Substitutions in a minibinder against a putative inositol-1-monophosphatase

The surface covered by the binder was a helical patch on a putative inositol-1-monophosphatase from Rhodospirillales. It combined nonpolar alanine, isoleucine and methionine side chains with charged groups of both signs. The binder was a miniprotein of 72 residues. None of its variants was made or assayed, and all structures and outcomes were computed.

Target sequence: MLKAAMDFAIELANAARPIIIQYFRTPNIVDIKYDNTPVTIADRRIEKIMRAMIEDKFPDHGIASEEFAPKNLDAEYVWSLDPIDGTKAFIAGRPSFGTMIGLLHMGNPILGLIDCPILNERWIGGPEVTTTINGNKLMSLVHKTLDQAILTVTSPDMFNCLDAEIFNALKSKCKLTLFSGDCHNFCLLAFGTIDLVVESNLKDYDYLAPSAIITGAGGLLTDWSGLPVKLGSTTHIVAARNHSLHSAAVKILSTKEIKSKAFSSYQQS

Starting binder sequence: GKVLFPVESEGEAEDLILAFAAFVERKHPEIYNSDDDELVAEAIIKLFKKYGLEFPDEDFRRLVRFYARRRR

Structure prediction before any mutation:
């Protein structure tokens, strides 16, 4: 099953690339009278072809995605589809967006693929699949402590006041914090040039493929309480390149004293 | 019982044709690199049928042939 699923996930990503290229950095000449943009058009068309391909190859598998109704989420195997993660990057013409494809077994991520077509990078991995970039093994990584860590978050605008105080407490302990990067941050975490990723207000398909890829690289992606992610389990995640960094980050992100203070600040605003 | 996926516009059909042309190039280079534009068009049409992607435009085959020719 796992090898066939890997080969198929590659074919799903291959189907997406021509459609992405058709719309990436095109003039915004789409008819403005209709509430359609190049990214929303591409997203829908990629999801449609992916759903048709899954239905043909694996008619008993479920599908989790946004653009069309979910299919059989109680199935033994469920595909998690995010055709274009990083819609703001796509709109801006930045290359850091990607296609995310996850496979769940009994609700748990067992395979992830993140395809960044503009960068020509394809990341594949899982708990039983050592993570690769374009088929190549990743390099061994130097151990880091929290004060040496590079932390990323796509946007601080996703945080409410409570989350922002909690995030800032973690940020204050890290060497460097970077913003933006979308799904590519998870890839660079697996690669080892980023050490921590924190996100909030996510949908399921935003973290399931990343969870598998990071696990296959020796890292860990959990909610802010340190619990494993599953279909429908959280909107808040922390990913770390190793377990010791993960434990240090979760200790800060899960503290009730900081959460209580941040909640009070939010209520005052 | 095969699940069907209606193709809702000419623009959507064009994007799917591009995706399937890329598939034919990758999986059947002997067809894709031939001088036979009709053979390439038929391979693409077969993929639409395989995946239940239905475009009700009576000029569907002509559209596919147009993009098959332009692959060069």
């Amino acid at each position: 099953m796992l090898k066939a699923a890997m080969d198929f996930a590659i074919e799903l990503a291959n189907a997406a690339r021509p459609i992405i290229i058709q719309y990436f950095r095109t003039p915004n000449i789409v008819d403005i009278k209709y509430d359609n943009t190049p990214v929303t058009i591409a997203d829908r068309r990629i999801e449609k072809i992916m759903r048709a391909m899954i239905e043909d190859k694996f008619p008993d598998h479920g599908i989790a995605s946004e653009e069309f109704a979910p299919k059989n989420l109680d199935a033994e195997y469920v595909w998690s589809l995010d055709p274009i993660d990083g819609t703001k990057a796509f709109i801006a013409g930045r290359p850091s967006f990607g296609t995310m494809i996850g496979l769940l077994h009994m609700g748990n991520p067992i395979l992830g693929l993140i395809d960044c077509p503009i960068l020509n990078e394809r990341w594949i991995g899982g708990p039983e699949v050592t993570t690769t970039i374009n088929g190549n093994k990743l390099m061994s990584l130097v151990h880091k402590t929290l004060d040496q860590a590079i932390l990323t978050v796509t946007s601080p605008d996703m945080f409410n006041c409570l989350d922002a105080e909690i995030f800032n407490a973690l940020k204050s302990k890290c060497k460097l914090t970077l913003f933006s990067g979308d799904c590519h941050n998870f890839c660079l975490l697996a690669f080892g040039t980023i050490d921590l990723v924190v996100e909030s207000n996510l949908k399921d398909y935003d973290y399931l493929a990343p969870s598998a890829i990071i696990t296959g690289a020796g890292g860990l992606l959990t909610d802010w309480s340190g619990l494993p992610v599953k279909l429908g389990s959280t909107t808040h995640i922390v990913a770390a390149r190793n377990h010791s960094l993960h434990s240090a980050a979760v200790k800060i992100l899960s503290t009730k004293e900081i959460k209580s203070k941040a909640f009070s600040s939010y209520q005052q605003s | 019982g095969k699940v069907l996926f209606p193709v809702e516009s000419e623009g959507e059909a064009e994007d799917l044709i591009l995706a399937f042309a890329a598939f034919v190039e990758r999986k059947h280079p002997e067809i894709y690199n031939s001088d036979d534009d009709e053979l390439v068009a038929e391979a693409i049409i077969k993929l639409f049928k395989k995946y239940g992607l239905e475009f009700p435009d009576e000029d569907f085959r002509r559209l596919v042939r147009f993009y098959a020719r332009r692959r060069r």

In the starting model, the binder's first helix laid Leu16, Ala19 and Phe20 against Ile19 and Ile49 of the target. The same helix formed salt bridges from Glu12 to target Lys48, from Asp15 to target Arg45, and from Arg26 and Lys27 to target Glu11. The binder's N-terminal loop and third helix covered the target segment from Arg45 to Asp56. Each mutant was built on the running best, initially the starting design, and compared with it. All substitutions refer to binder positions.

(1) With Arg26→Tyr + Phe60→Leu included, the binder was predicted to underperform the running best. Arg26, in the first helix, had formed a salt bridge with target Glu11 and rested against target Asn14, whereas the tyrosine only grazed target Ile10 and Asn14. Position 60, in the fourth helix, had no persistent contact with the target in either form. The lost charge pair was a plausible cause, apparently outweighing new packing of binder Ala19 on target Ala15 and binder Phe23 on target Glu11, although this mutant did not separate the substitutions.

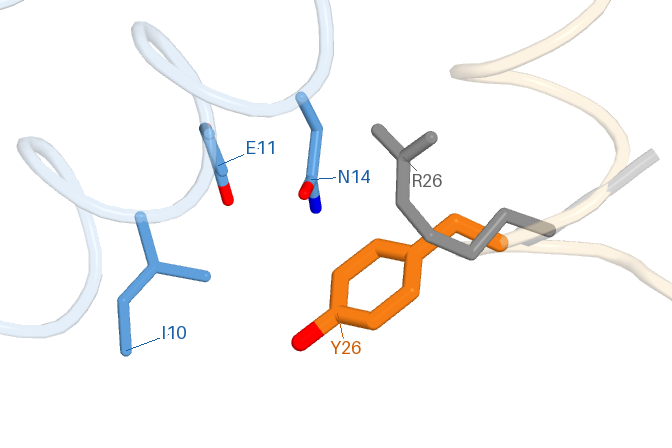
Arg26→Tyr beside target Ile10, Glu11 and Asn14, with the old side chain in gray, the new one in orange and target residues in blue. Dashes in these pictures mark polar contacts in a single prediction; the description keeps to bonds found in a majority of the models.

(2) The computed outcome for Phe23→Gln + Arg26→Tyr, set against the running best, was a large loss. Position 23, also in the first helix, remained at the margin of target Glu11, and the glutamine brushed target Met53 as well. Tyr26 lay against target Ile10, Glu11 and Asn14 but could not replace the salt bridge. Other contacts rearranged: binder Leu18 moved from target Gln22 to Pro18, while binder Phe5 and Leu53 left target Glu55 and Ala52, respectively. This suggested a disturbance reaching well beyond the substituted positions.

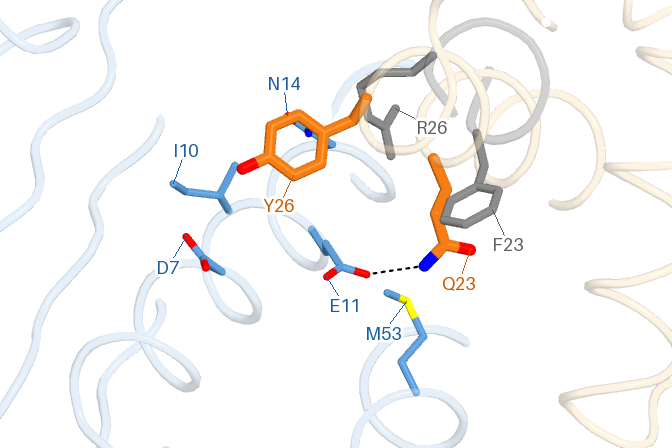
Phe23→Gln + Arg26→Tyr with target Asp7, Ile10, Glu11, Asn14 and Met53.

(3) Relative to the running best, Ser9→Asp + Arg26→Glu gave a poorer predicted binder. At loop position 9, a hydrogen bond to target Arg45 became a salt bridge. At position 26, the glutamate lost the pairing with target Glu11 and kept only a glancing contact with target Asn14. Placing a negative charge near Glu11 probably cost more than the new pair returned.

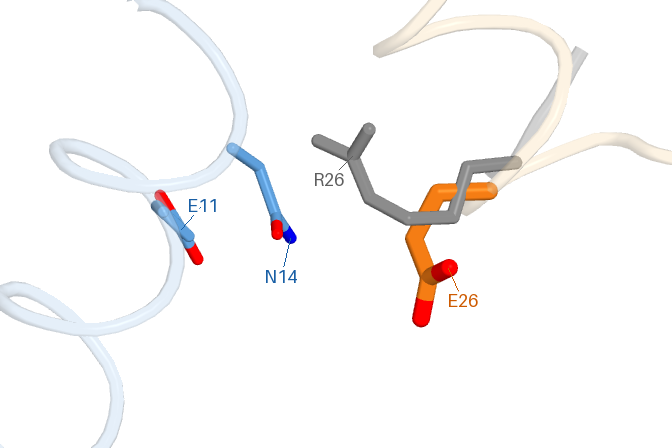
Arg26→Glu with target Glu11 and Asn14.

(4) Phe20→Val + Phe23→Gln, when placed in the running best, left modelled binding about where it was. The smaller valine largely withdrew from target Ile49, which binder Ala19 and Tyr51 now contacted. Gln23 hydrogen-bonded to the backbone of target Glu11 and lay against that residue and target Met53. However, binder Arg26 lost its salt bridge, and binder Leu18 and Tyr51 left target Gln22 and Ala52, respectively. Gains and losses appeared to cancel, and the mutant was not carried forward.

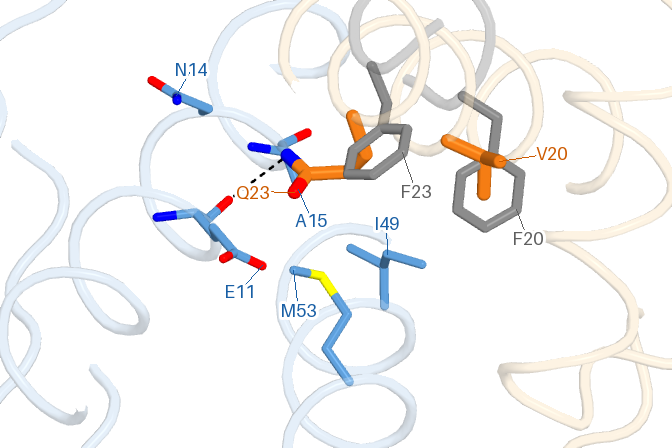
Phe20→Val + Phe23→Gln with target Glu11, Asn14, Ala15, Ile49 and Met53.

(5) The binder was modified through Phe5→Lys + Phe23→Gly, and its predicted affinity fell sharply. Phe5, in the N-terminal loop, had covered target Arg51, Ala52 and Glu55, but the mutant could not be placed reliably on the target. Lysine would remove an aromatic surface and bring positive charge near Arg51, while glycine tends to destabilize helices. Either could have been responsible.

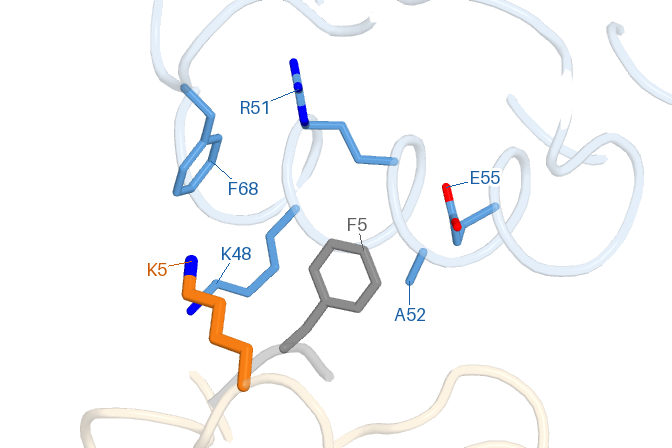
Phe5→Lys, overlaid on the earlier design's pose, with target Lys48, Arg51, Ala52, Glu55 and Phe68.

(6) As long as it carried Asp15→Glu, the binder was expected to fall far short of the running best. Asp15 had fitted against target Ile19, Tyr23 and Arg45, forming a hydrogen bond with the tyrosine and a salt bridge with the arginine. No dependable binding geometry emerged for the glutamate. Because the charge was conserved and the side chain grew by only a methylene group, this site appeared to require exact placement of the carboxylate.

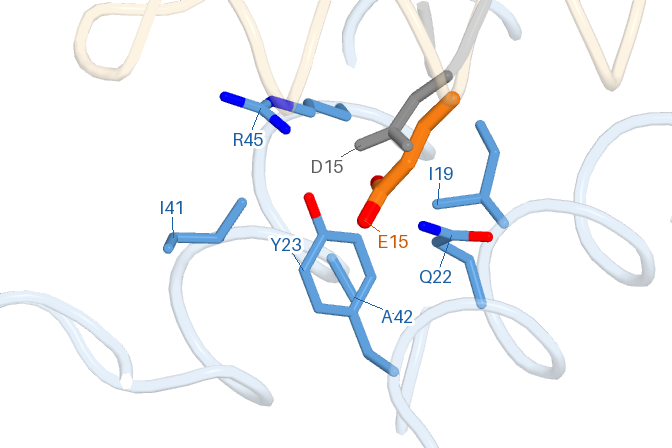
Asp15→Glu, overlaid on the earlier design's pose, with target residues including Ile19, Tyr23 and Arg45.

(7) For Pro6→Trp + Arg26→Tyr, the predicted result was a heavy loss against the running best. The backbone of loop residue Pro6 had hydrogen-bonded to target Lys48, and Arg26 had paired with target Glu11. The mutant's position was too uncertain for new contacts to be assigned. A bulky tryptophan may have reshaped the loop, but its effect could not be distinguished from that of removing the arginine.

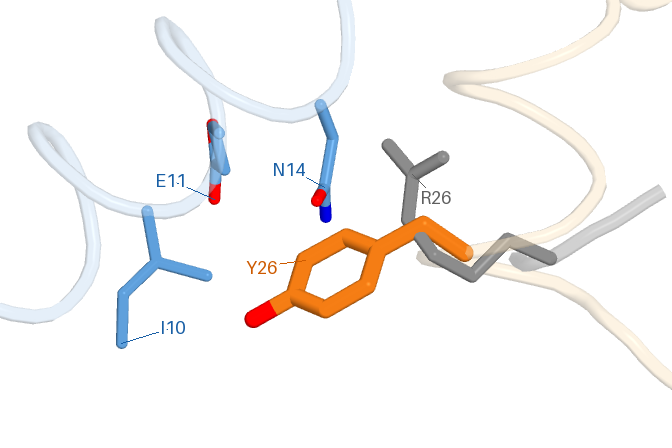
The Arg26→Tyr substitution of this mutant, with target Ile10, Glu11 and Asn14.

(8) Compared with the running best, Lys50→Asn + Tyr51→Phe made for much weaker predicted binding. In the third helix, Lys50 had formed a salt bridge with target Asp56, and Tyr51 had lain across target Ala52, Met53 and Asp56. The mutant, which had no well-defined bound arrangement, lacked both the positive charge and the phenolic hydroxyl. Keeping an aromatic ring at position 51 was evidently not enough by itself.

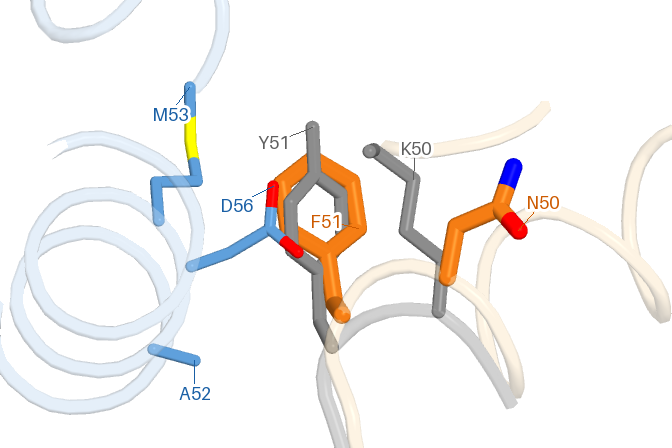
Lys50→Asn + Tyr51→Phe, overlaid on the earlier design's pose, with target Ala52, Met53 and Asp56.

(9) Pro6→Asp, introduced alone into the running best, shifted computed binding very unfavorably. No trustworthy complex was obtained, so the fate of the hydrogen bond to target Lys48 was unknown. Since that bond had involved the binder's backbone, the value of proline probably lay in restricting the loop's conformation, which may also have held the neighboring Phe5 in place.

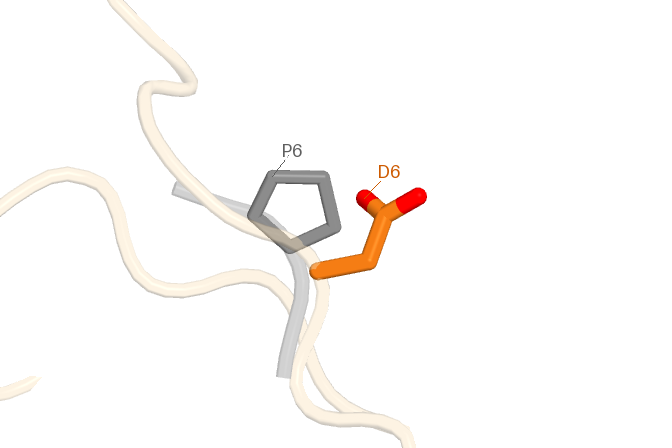
Pro6→Asp, with no target residue near enough to be drawn.

(10) When the binder was altered through Pro6→Asp + Ser9→Asp, its modelled affinity dropped steeply. Its placement was unresolved, leaving no evidence that the loop still reached target Lys48 or Arg45. Asp9 had paired with Arg45 in mutant 3, but it did not rescue the replacement of proline, consistent with loop shape mattering more than an added charge.

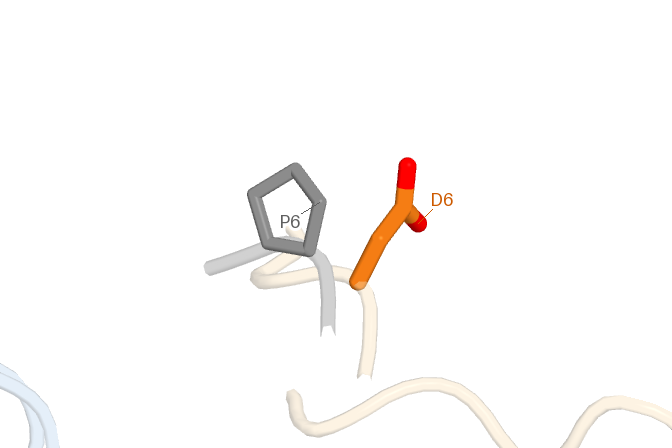
The Pro6→Asp substitution of this mutant, with no target residue within drawing range.

(11) With Arg26→Tyr as its only substitution, the binder was predicted to trail the running best by a wide margin. The tyrosine's contacts could not be established with confidence. This mutant isolated a substitution shared by mutants 1, 2 and 7, and supported the inference that the starting design depended on the salt bridge from Arg26 to target Glu11.

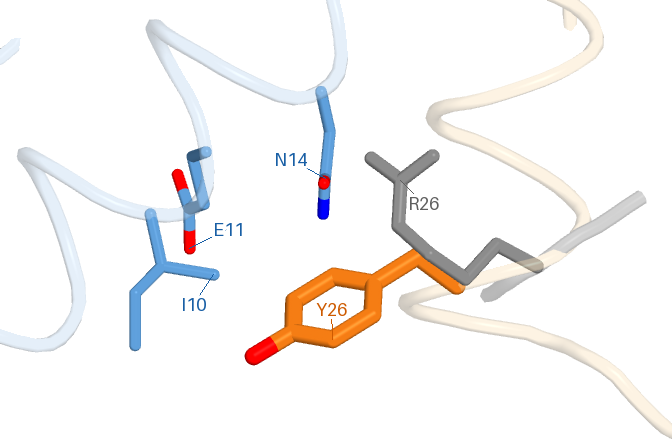
Arg26→Tyr alone, with target Ile10, Glu11 and Asn14.

(12) The predicted outcome for Phe23→Gln + Glu54→Val, with the running best as the reference, was a gain. Phe23 had only skimmed target Glu11, and Gln23 made no lasting target contact. Neither did loop position 54, before or after substitution. The contacts therefore did not explain the result, and neither substitution could be credited alone. Both were carried forward in the new running best.

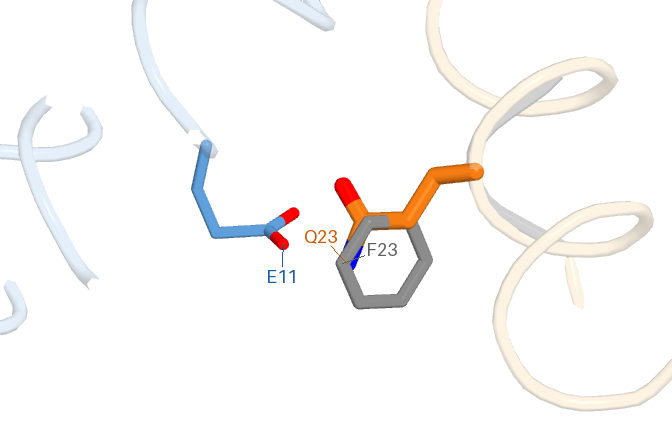
Phe23→Gln with target Glu11.

(13) Relative to that running best, Phe20→Val + Phe66→Glu produced a better predicted binder. As in mutant 4, Val20 retreated from target Ile49, binder Ala19 settled against target Ala15 and Ile49, and binder Gln23 hydrogen-bonded to the backbone of target Glu11. Meanwhile, binder Ser9 lost its hydrogen bond to target Arg45, binder Tyr51 left target Ala52, and binder Arg26 lost its salt bridge to Glu11. Position 66, in the fourth helix, stayed out of regular contact. The smaller valine may have let the first helix reseat, although its share of the gain was not isolated. Both substitutions joined the running best.

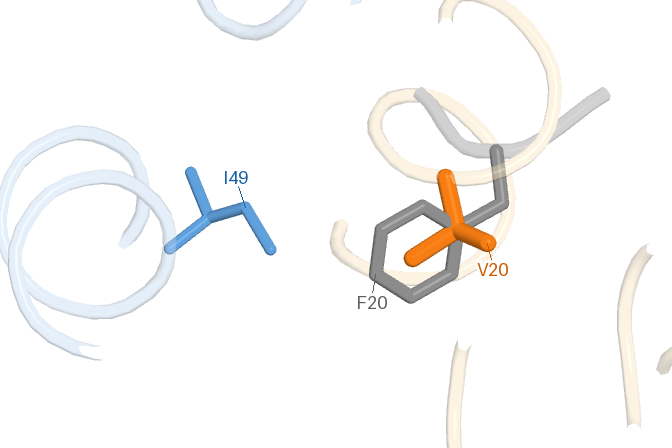
Phe20→Val with target Ile49.

(14) Placing Gln23→Asn + Tyr51→Arg in the running best shifted predicted binding strongly for the worse. Gln23 had engaged target Glu11 and Met53, and Tyr51 had covered target Ile49, Met53 and Asp56, whereas the mutant had no credible bound position. Asparagine may have been too short to reach the Glu11 backbone. Arginine, although complementary to Asp56, may have been ill suited to the nonpolar Ile49 and Met53.

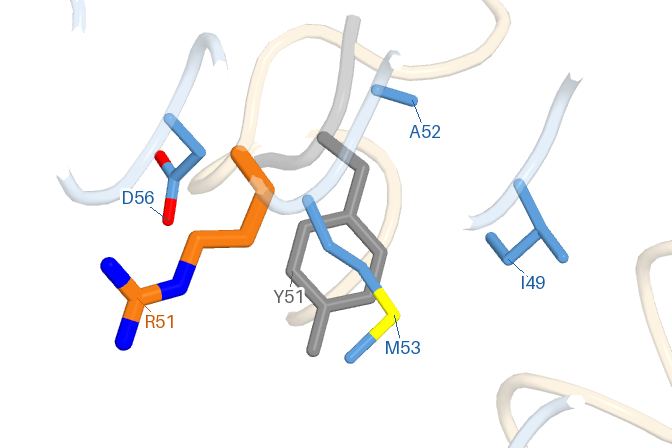
Tyr51→Arg, overlaid on the earlier design's pose, with target Ile49, Ala52, Met53 and Asp56.

(15) The binder was changed through Lys50→Ser, and its computed affinity fell greatly. Lys50 had lain along target Asp56 and paired with its charge. The short, neutral serine did neither and made only a faint contact with target Lys230, outside the original site, implying that the modelled binder had moved. The lysine thus appeared to help anchor the third helix in this design.

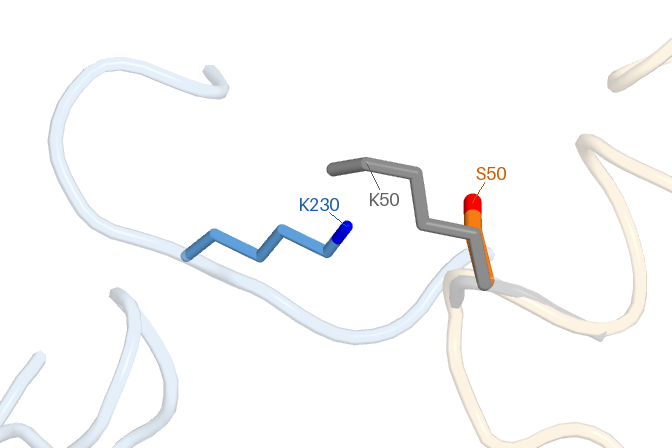
Lys50→Ser, with the old binder overlaid on the new pose, beside target Lys230.

(16) With Ala22→Trp + Lys50→Asn present, the binder was expected to track the running best closely. Ala22, in the first helix, had scarcely reached target Asn14 and Pro18, whereas the tryptophan rested on target Arg17 and Pro18. Asn50 lost the salt bridge and retained only marginal contact with target Asp56. Elsewhere, binder Leu53 gained packing on target Ala52, while binder Ala19 and Gln23 lost some of theirs. The larger ring may have compensated for the missing lysine, but neither substitution was examined alone, and neither was retained.

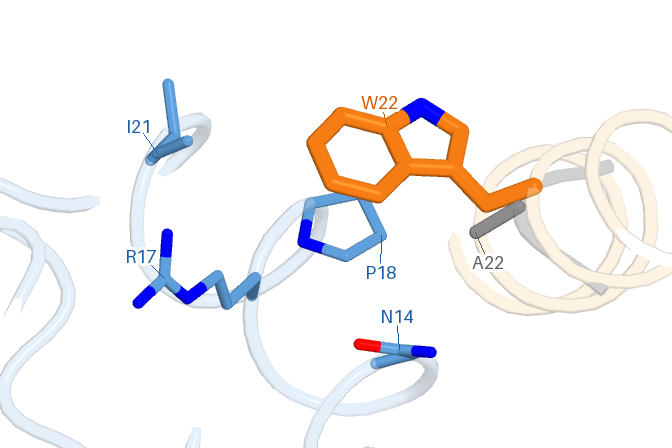
Ala22→Trp with target Asn14, Arg17, Pro18 and Ile21.

(17) The modelled outcome for Arg26→Tyr, judged against the running best, was a gain. Arg26 had been without its salt bridge since mutant 13 and only brushed target Ile10 and Asn14. The tyrosine packed against target Ile10 and Glu11, while binder Gln23 moved its hydrogen bond from the backbone of Glu11 to the side chain and left target Met53. The contrast with mutant 11 suggested that the ring became useful once it no longer displaced a working charge pair. The substitution was kept.

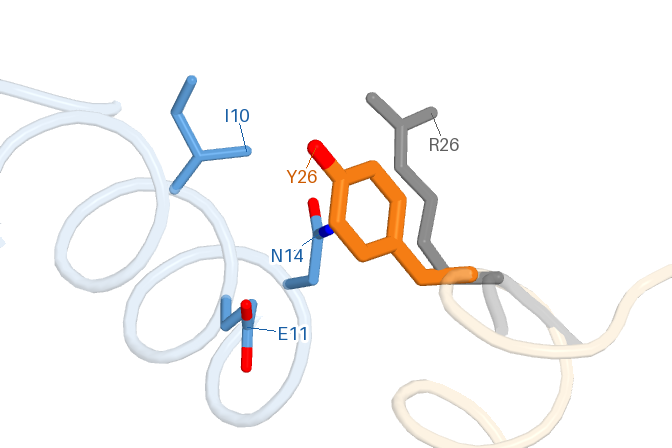
Arg26→Tyr in this background, with target Ile10, Glu11 and Asn14.

The best design overall was mutant 17, which carried Phe20→Val + Phe23→Gln + Arg26→Tyr + Glu54→Val + Phe66→Glu. It was predicted to bind far better than the starting design, and its interface was modelled with confidence.

Final binder sequence: GKVLFPVESEGEAEDLILAVAAQVEYKHPEIYNSDDDELVAEAIIKLFKKYGLVFPDEDFRRLVREYARRRR

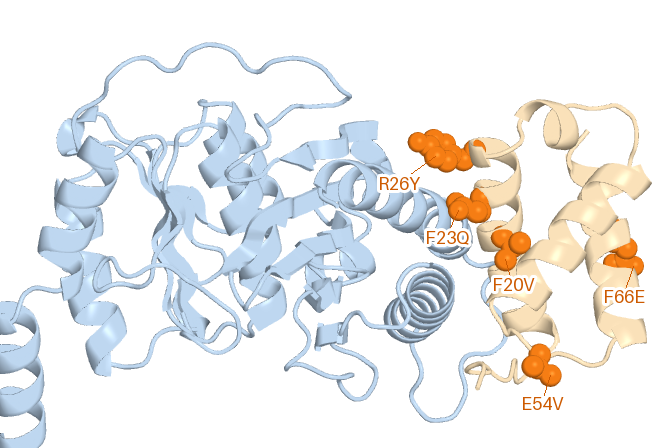
The whole final complex, with the target in pale blue, the binder in pale orange and the side chains that differ from the start as orange spheres.

Taken together, the predictions favored a binder that held this surface with its N-terminal loop and its first and third helices. In the loop, they favored aromatic Phe5 over target Arg51, Ala52 and Glu55, followed by a rigid Pro6. In the first helix, they favored the short carboxylate of Asp15 at target Tyr23 and Arg45. Binder Glu12 and Lys27 supplied salt bridges to target Lys48 and Glu11, and binder Leu18 and Ala19 supplied nonpolar packing, although these positions were never varied. In the third helix, the preferred residues were a positive Lys50 opposite target Asp56 and Tyr51 across target Ile49 and Met53.

Other predicted preferences depended on context. A small nonpolar Val20 and a hydrogen-bonding Gln23 were favored alongside Val54 and Glu66, but brought no gain as a pair without them. Position 26 favored arginine while it paired with target Glu11, and tyrosine in the later background where that pairing had lapsed. The predictions argued against lengthening Asp15, replacing Pro6, or removing a salt bridge at position 26 or 50 without compensation. Less directly, since each came with a second substitution, they also disfavored a positive side chain in place of the ring at position 5 or 51.